Designing a small binder for a fungal ACB domain

A phenylalanine sits on a loop of our target, between a methionine and an aspartate, with a lysine-bearing helix just beyond. The target is an ACB domain-containing protein from Eurotiales, possibly one domain of a longer chain, and the binder has 66 residues. Every structure and outcome here is a computed prediction, with nothing measured in an assay.

Target sequence: MASYDEKIYQDALKAGKAELGDRAEEVAKAFATAYAQVKTLKQAPDTDQKLKLYGLSKQALQDPPFEQRTVPGMFDVKRKAMDRAWKEVVDERITPGKAQQDYTELVNNLIAKFGTQ

Starting binder: NHLSEEEKKERIEFLTKGLIQIYNEVNDPEFIKKDAADGIFSPEALKALMTAAMEEIIEMIKALAQ

Folding the sequences together gives this model.
Amino acid sequence: MASYDEKIYQDALKAGKAELGDRAEEVAKAFATAYAQVKTLKQAPDTDQKLKLYGLSKQALQDPPFEQRTVPGMFDVKRKAMDRAWKEVVDERITPGKAQQDYTELVNNLIAKFGTQ
Amino acid sequence: NHLSEEEKKERIEFLTKGLIQIYNEVNDPEFIKKDAADGIFSPEALKALMTAAMEEIIEMIKALAQ
Repeated sequence: MASYDEKIYQDALKAGKAELGDRAEEVAKAFATAYAQVKTLKQAPDTDQKLKLYGLSKQALQDPPFEQRTVPGMFDVKRKAMDRAWKEVVDERITPGKAQQDYTELVNNLIAKFGTQ
Repeated sequence: NHLSEEEKKERIEFLTKGLIQIYNEVNDPEFIKKDAADGIFSPEALKALMTAAMEEIIEMIKALAQ
């Protein structure tokens, strides 16, 4: 029985459907499952890994798309770092479907390394 | 750099206001606790990030003031 937030699944499905076609449901379910599992890791990822996961998740969900995001204020130091992480994903031309797959792969690697509770 | 003297003054004032804001936030334990609550940055990592941002702003002000 899969354990994930239905809204996360539906948002990911919508974001990846045009790109992934028949595979969209499979990829979105895996992504949504990983999204829930990352919160249960026995050891927290380091800051760089957390920022990468953040950037991939934003690209994966497209809610909003990057071009329609609220740009962080110049002195909002944390939000600027997070926005930079998302921009790196976009600048690498990572599509929403690819972002879902990359996110899932990264989380599965962390699970193999640290285990879950 | 093609900024007029008035534009330089306005930018220095803006940067100074932002620098004061970050300085106040990094030294406010309640701000740090709240801002670190989403778990992306530890309190220590967040303070380090904010300190680096302040240093960068100081250099920008110095460059404009020469």

That phenylalanine is the target's F75. The binder's first and third helices meet it and nearby V77, while the binder's second helix and following loop reach toward the target's K50, L51, K78 and M82. Replacements are always in the binder, and each mutant is compared with the parent sequence, the best design so far.

Take F41N, where the loop's F41 rests against the target's T47, L51, K78 and A81. Does it raise predicted binding? It doesn't; it lowers it sharply, and the mutant cannot be placed on the target with confidence. A small polar amide is probably a poor substitute for a ring covering so much nonpolar surface.

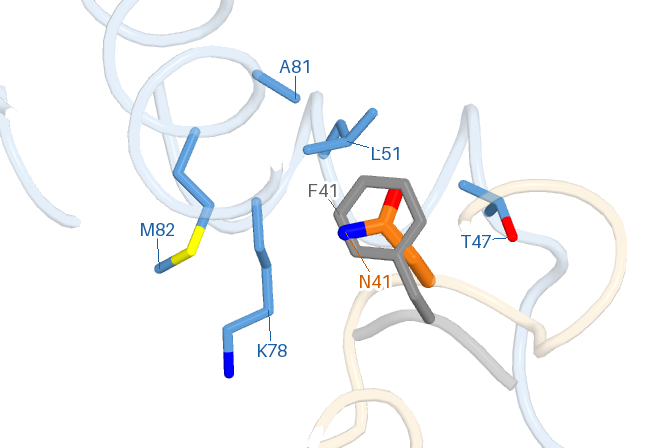
F41N beside target T47, L51, K78, A81 and M82, with the old side chain gray, the new one orange and the target's residues blue. Only one of the repeated predictions is pictured each time, with dashes for its possible hydrogen bonds; the text follows the consensus of the predictions, so the two can differ.

What verdict would you give D35E with F41S? The ring at 41 goes again, and D35 lies against target K78, forming a salt bridge and a backbone hydrogen bond. Unfavourable; predicted binding goes down. E35 keeps the hydrogen bond and moves its salt bridge to target R79, but S41 only grazes target T47. The missing ring is the likelier culprit, though this pair cannot establish that.

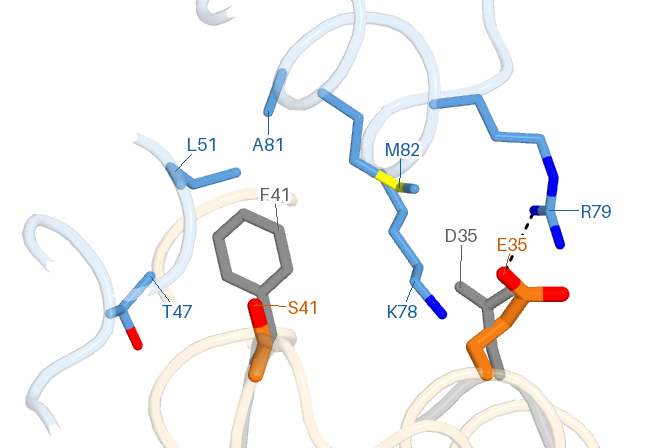
D35E and F41S with target T47, L51, K78, R79, A81 and M82.

G18, in the first helix, just brushes target F75, and the loop's D38 pairs with target K78. Would I regret ordering G18E with D38E? Probably; predicted binding gets far worse, and no reliable pose emerges. Glutamate at 18 may crowd F75 with a charge, or the longer acid at 38 may upset the loop; we cannot tell which.

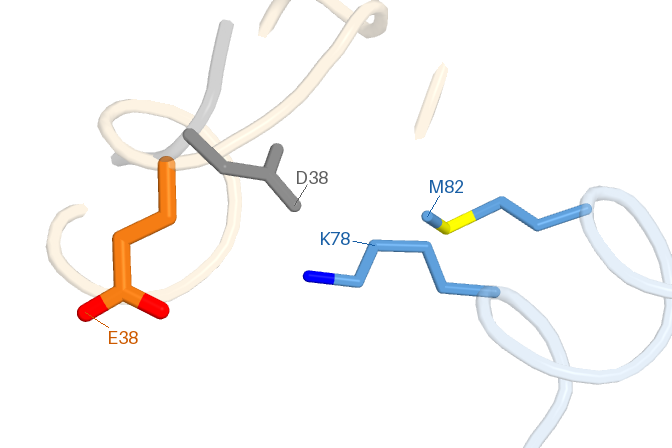
D38E, laid onto the parent's pose, near target K78 and M82.

What do you expect of E5P, near the start of the first helix, where E5 makes no lasting contact with the target? Predicted binding is essentially unchanged. P5 also stays clear of the target, and a helix's first turn generally tolerates proline.

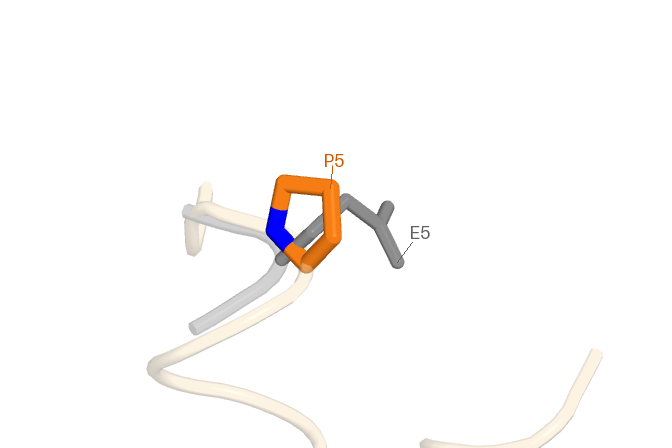
E5P, with no target residue close enough to draw.

A45, in the third helix, only skims target T47. Which way does predicted binding move with A45L? Downward. Leucine does settle against T47, but the binder's I22 and L49 both lose touch with target V77. Perhaps the nonpolar bulk nudges the binder out of position.

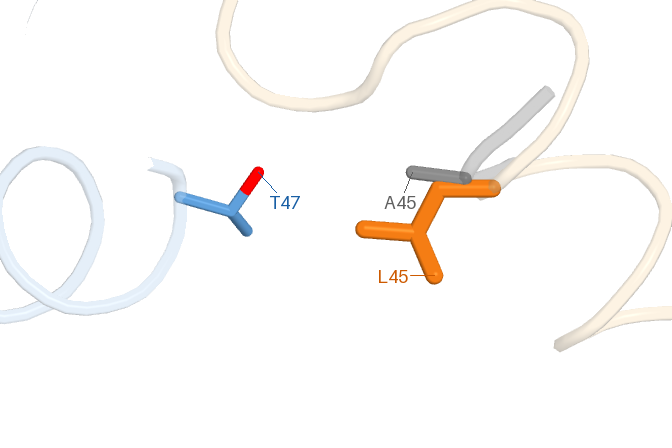
A45L beside target T47.

Next door, L46 leans on target K78. Does L46I raise predicted binding? It doesn't; it lowers it. I46 has no steady contact, the binder's I40 leaves target L51, and its L49 leaves target V77. Branching nearer the backbone apparently fits this spot less well.

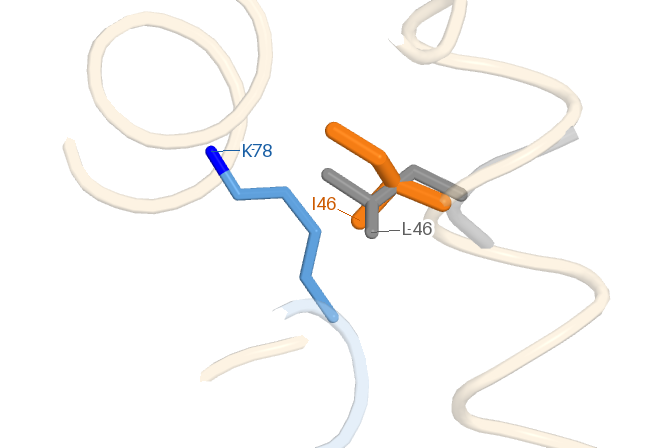
L46I beside target K78.

What is your verdict on D35E alone, lengthening the second helix's acid that pairs with target K78? Favourable; predicted binding goes up. E35 keeps its hold on K78 and adds a salt bridge to target R79, probably thanks to its extra reach. This also points to F41S as the cause of the earlier pair's decline. The mutant becomes the parent sequence.

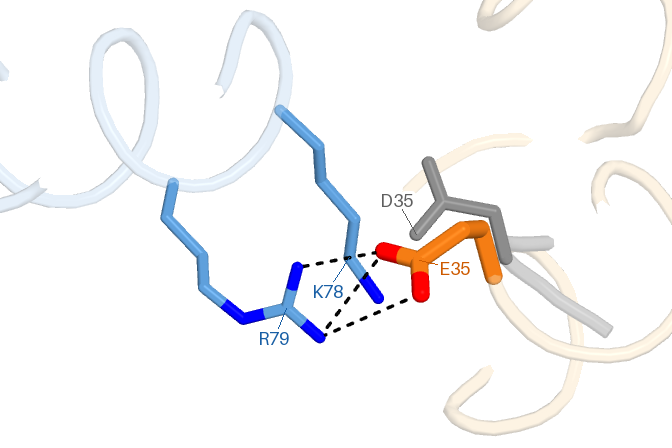
D35E with target K78 and R79.

The loop's I40 now nestles against target L51, Y54 and M82, while the third helix's M60 grazes target M74. Would I regret I40K with M60E? Probably; predicted binding gets worse. K40 keeps M82 and takes over a backbone hydrogen bond to target K50 from the binder's G39, but gives up L51 and Y54. E60 makes no lasting contact. Lost packing at either position could be responsible.

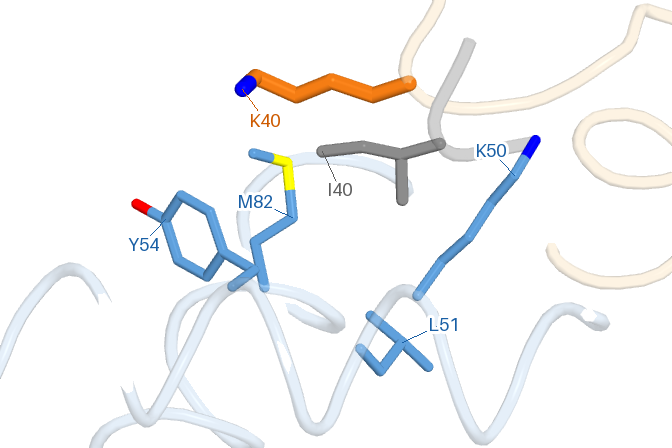
I40K with target K50, L51, Y54 and M82.

What is the expected outcome of I40F with A45E, changing that same isoleucine and the alanine beside target T47? Probably improved binding. F40 lies against target K50, Y54 and M82 and takes over the backbone hydrogen bond to K50. E45 hydrogen-bonds to T47 and forms a salt bridge with K50, which leucine there could not do. Either replacement might supply the gain, and both enter the parent sequence. Binder L49 leaves target V77 here too, so that loss alone need not be costly.

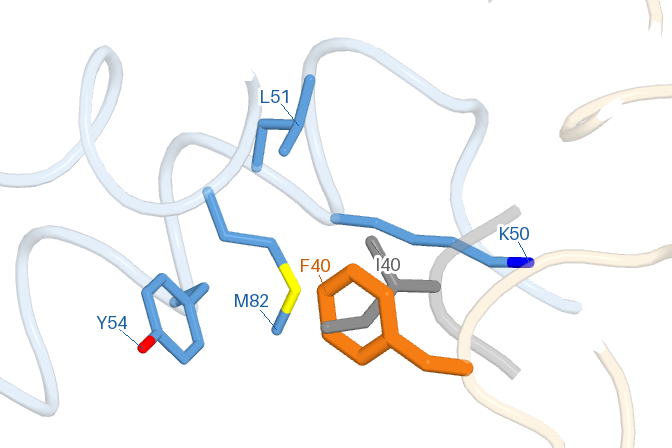
I40F with target K50, L51, Y54 and M82.

The first helix's I22 touches target F75 and V77, and L46 by now only brushes target K78. Which way does predicted binding move with I22L and L46R? Steeply downward. L22 keeps V77, but both it and the binder's L15 lose F75, and binder E35 loses its backbone hydrogen bond to K78. R46 hardly reaches K78 and brings positive charge toward a positive surface. Either change could do the damage.

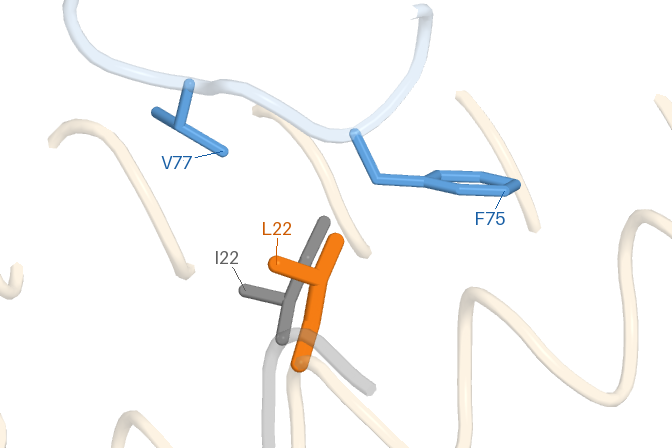
I22L with target F75 and V77.

F14, also in the first helix, sits against target M74 and F75. Does F14Y raise predicted binding? It doesn't; binding is about flat. Tyrosine keeps the same partners, so its hydroxyl seems to be accommodated without adding anything. The parent keeps F14.

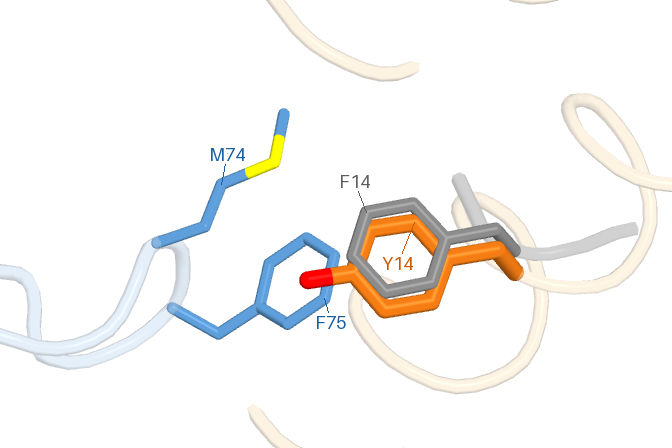
F14Y with target M74 and F75.

What verdict would you give F14Y together with E45D, shortening the acid that engages target T47 and K50? Unfavourable; predicted binding goes down. Y14 packs as before, but D45 merely grazes T47, without the hydrogen bond or salt bridge. Binder L49 gains contact with target V77 and A81, to no avail. Since F14Y alone is neutral, aspartate's shorter reach is the likely cause.

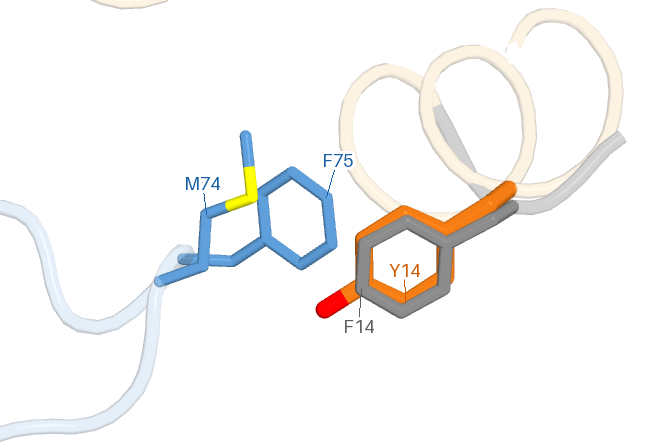
F14Y in the mutant also carrying E45D, with target M74 and F75.

Would I regret F14W with I22F, enlarging two side chains that touch target F75? Probably; predicted binding gets much worse. W14 still meets target M74 and F75, but F22 retains only target V77. Binder L15 loses F75, and binder E35 loses its bridge to target R79. The pattern around F75 echoes the I22L mutant, which casts suspicion on position 22, though it is never changed alone.

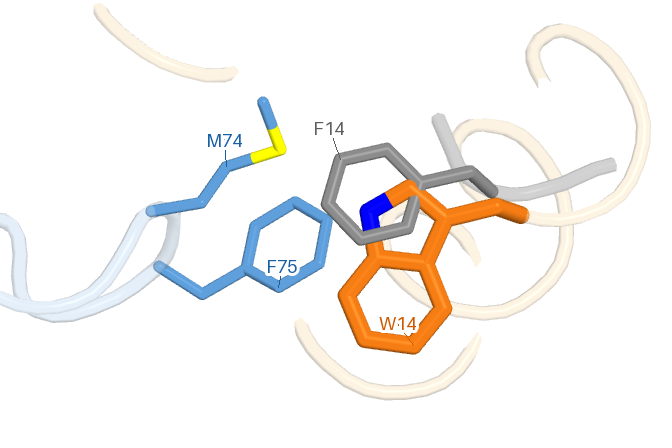
F14W with target M74 and F75.

What do you expect of F40E, removing the ring that lies on target K50, Y54 and M82? Predicted binding is roughly unchanged. E40 keeps the backbone hydrogen bond to K50 and the contact with M82. Binder F41 also reaches M82, and binder D38 takes over target R79 from binder E35. The ring appears dispensable, which hints that A45E drove the earlier gain.

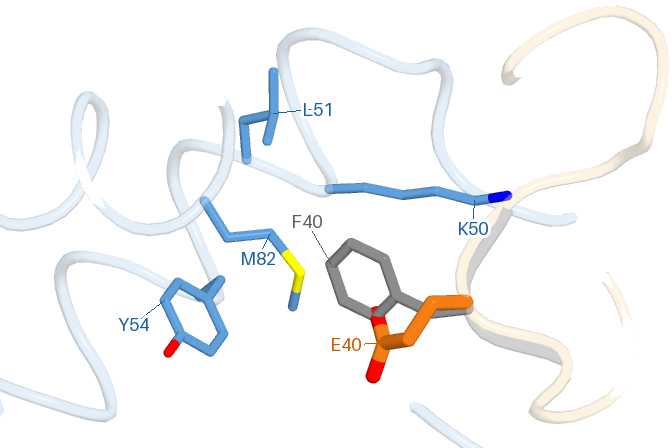
F40E with target K50, L51, Y54 and M82.

Which way does predicted binding move with F14Y and F40R, replacing the ring on target M74 and F75 and the ring on target K50, Y54 and M82? Nowhere; it stays about flat. Y14 keeps its partners, while R40 keeps the backbone hydrogen bond and rests on Y54 and M82. Position 40 seems to accept either charge, perhaps because a backbone bond asks little of the side chain. The parent keeps F40.

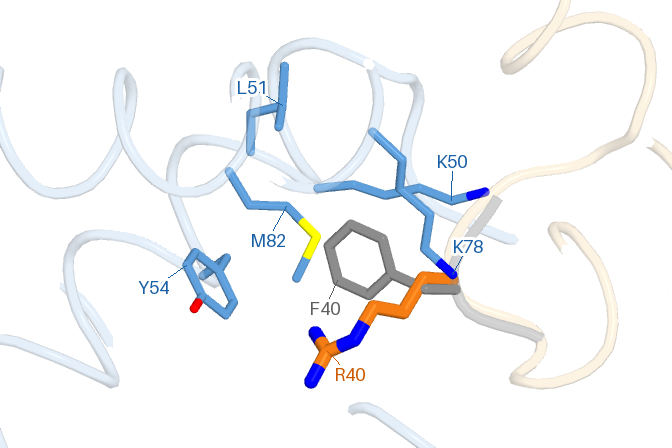
F40R with target K50, L51, Y54, K78 and M82.

The third helix's E56 forms a salt bridge with target R84. Does E56D raise predicted binding? It doesn't; binding is about level. D56 loses the bridge, which suggests that this pairing contributes little, and the parent stands.

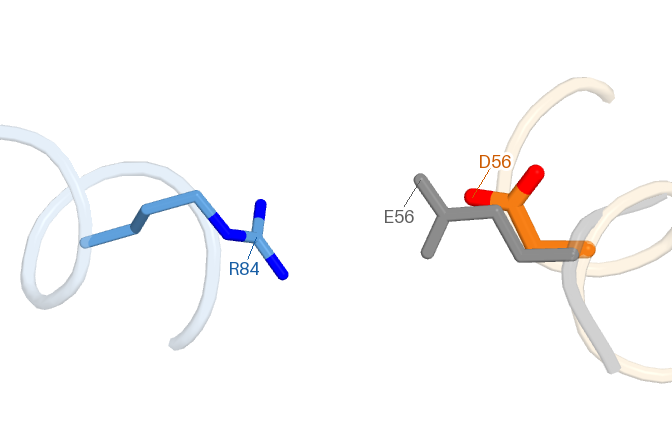
E56D with target R84.

The best design overall carries D35E, I40F and A45E. It is predicted to bind better than the start, with a confidently modelled interface.

Final binder: NHLSEEEKKERIEFLTKGLIQIYNEVNDPEFIKKEAADGFFSPEELKALMTAAMEEIIEMIKALAQ

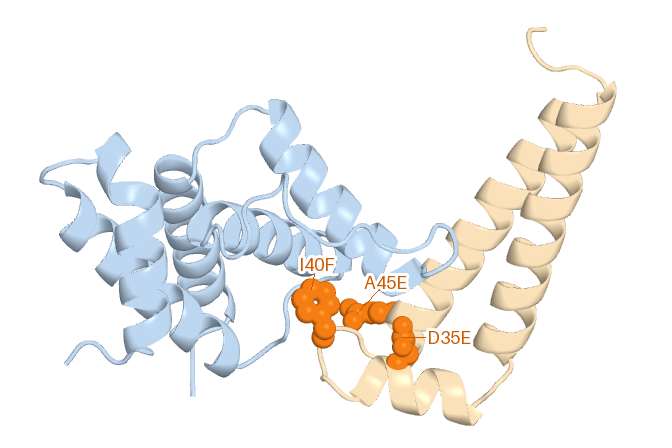
The whole final complex, with the target pale blue, the binder pale orange and side chains that differ from the start as orange spheres.

So what does this target want? The predictions favor nonpolar cover for its M74, F75 and V77, supplied by the binder's F14, L15, I22, M50, A53 and I57, with tyrosine also acceptable at 14. They strongly favor keeping the binder's F41 against target T47, L51 and K78. They also favor acids long enough to reach the target's positive charges: glutamate at 35 for K78 and R79, and glutamate at 45 for K50 and the hydroxyl of T47, alongside the original D38 for K78. Binder position 40 takes phenylalanine, glutamate or arginine, and the changes tried at 5 and 56 matter little.

The predictions argue against small polar residues at 41, leucine or aspartate at 45, and isoleucine at 46. With less certainty, because the replacements come in pairs, they discourage disturbing I22, G18 or D38, and the combination of I40K with M60E.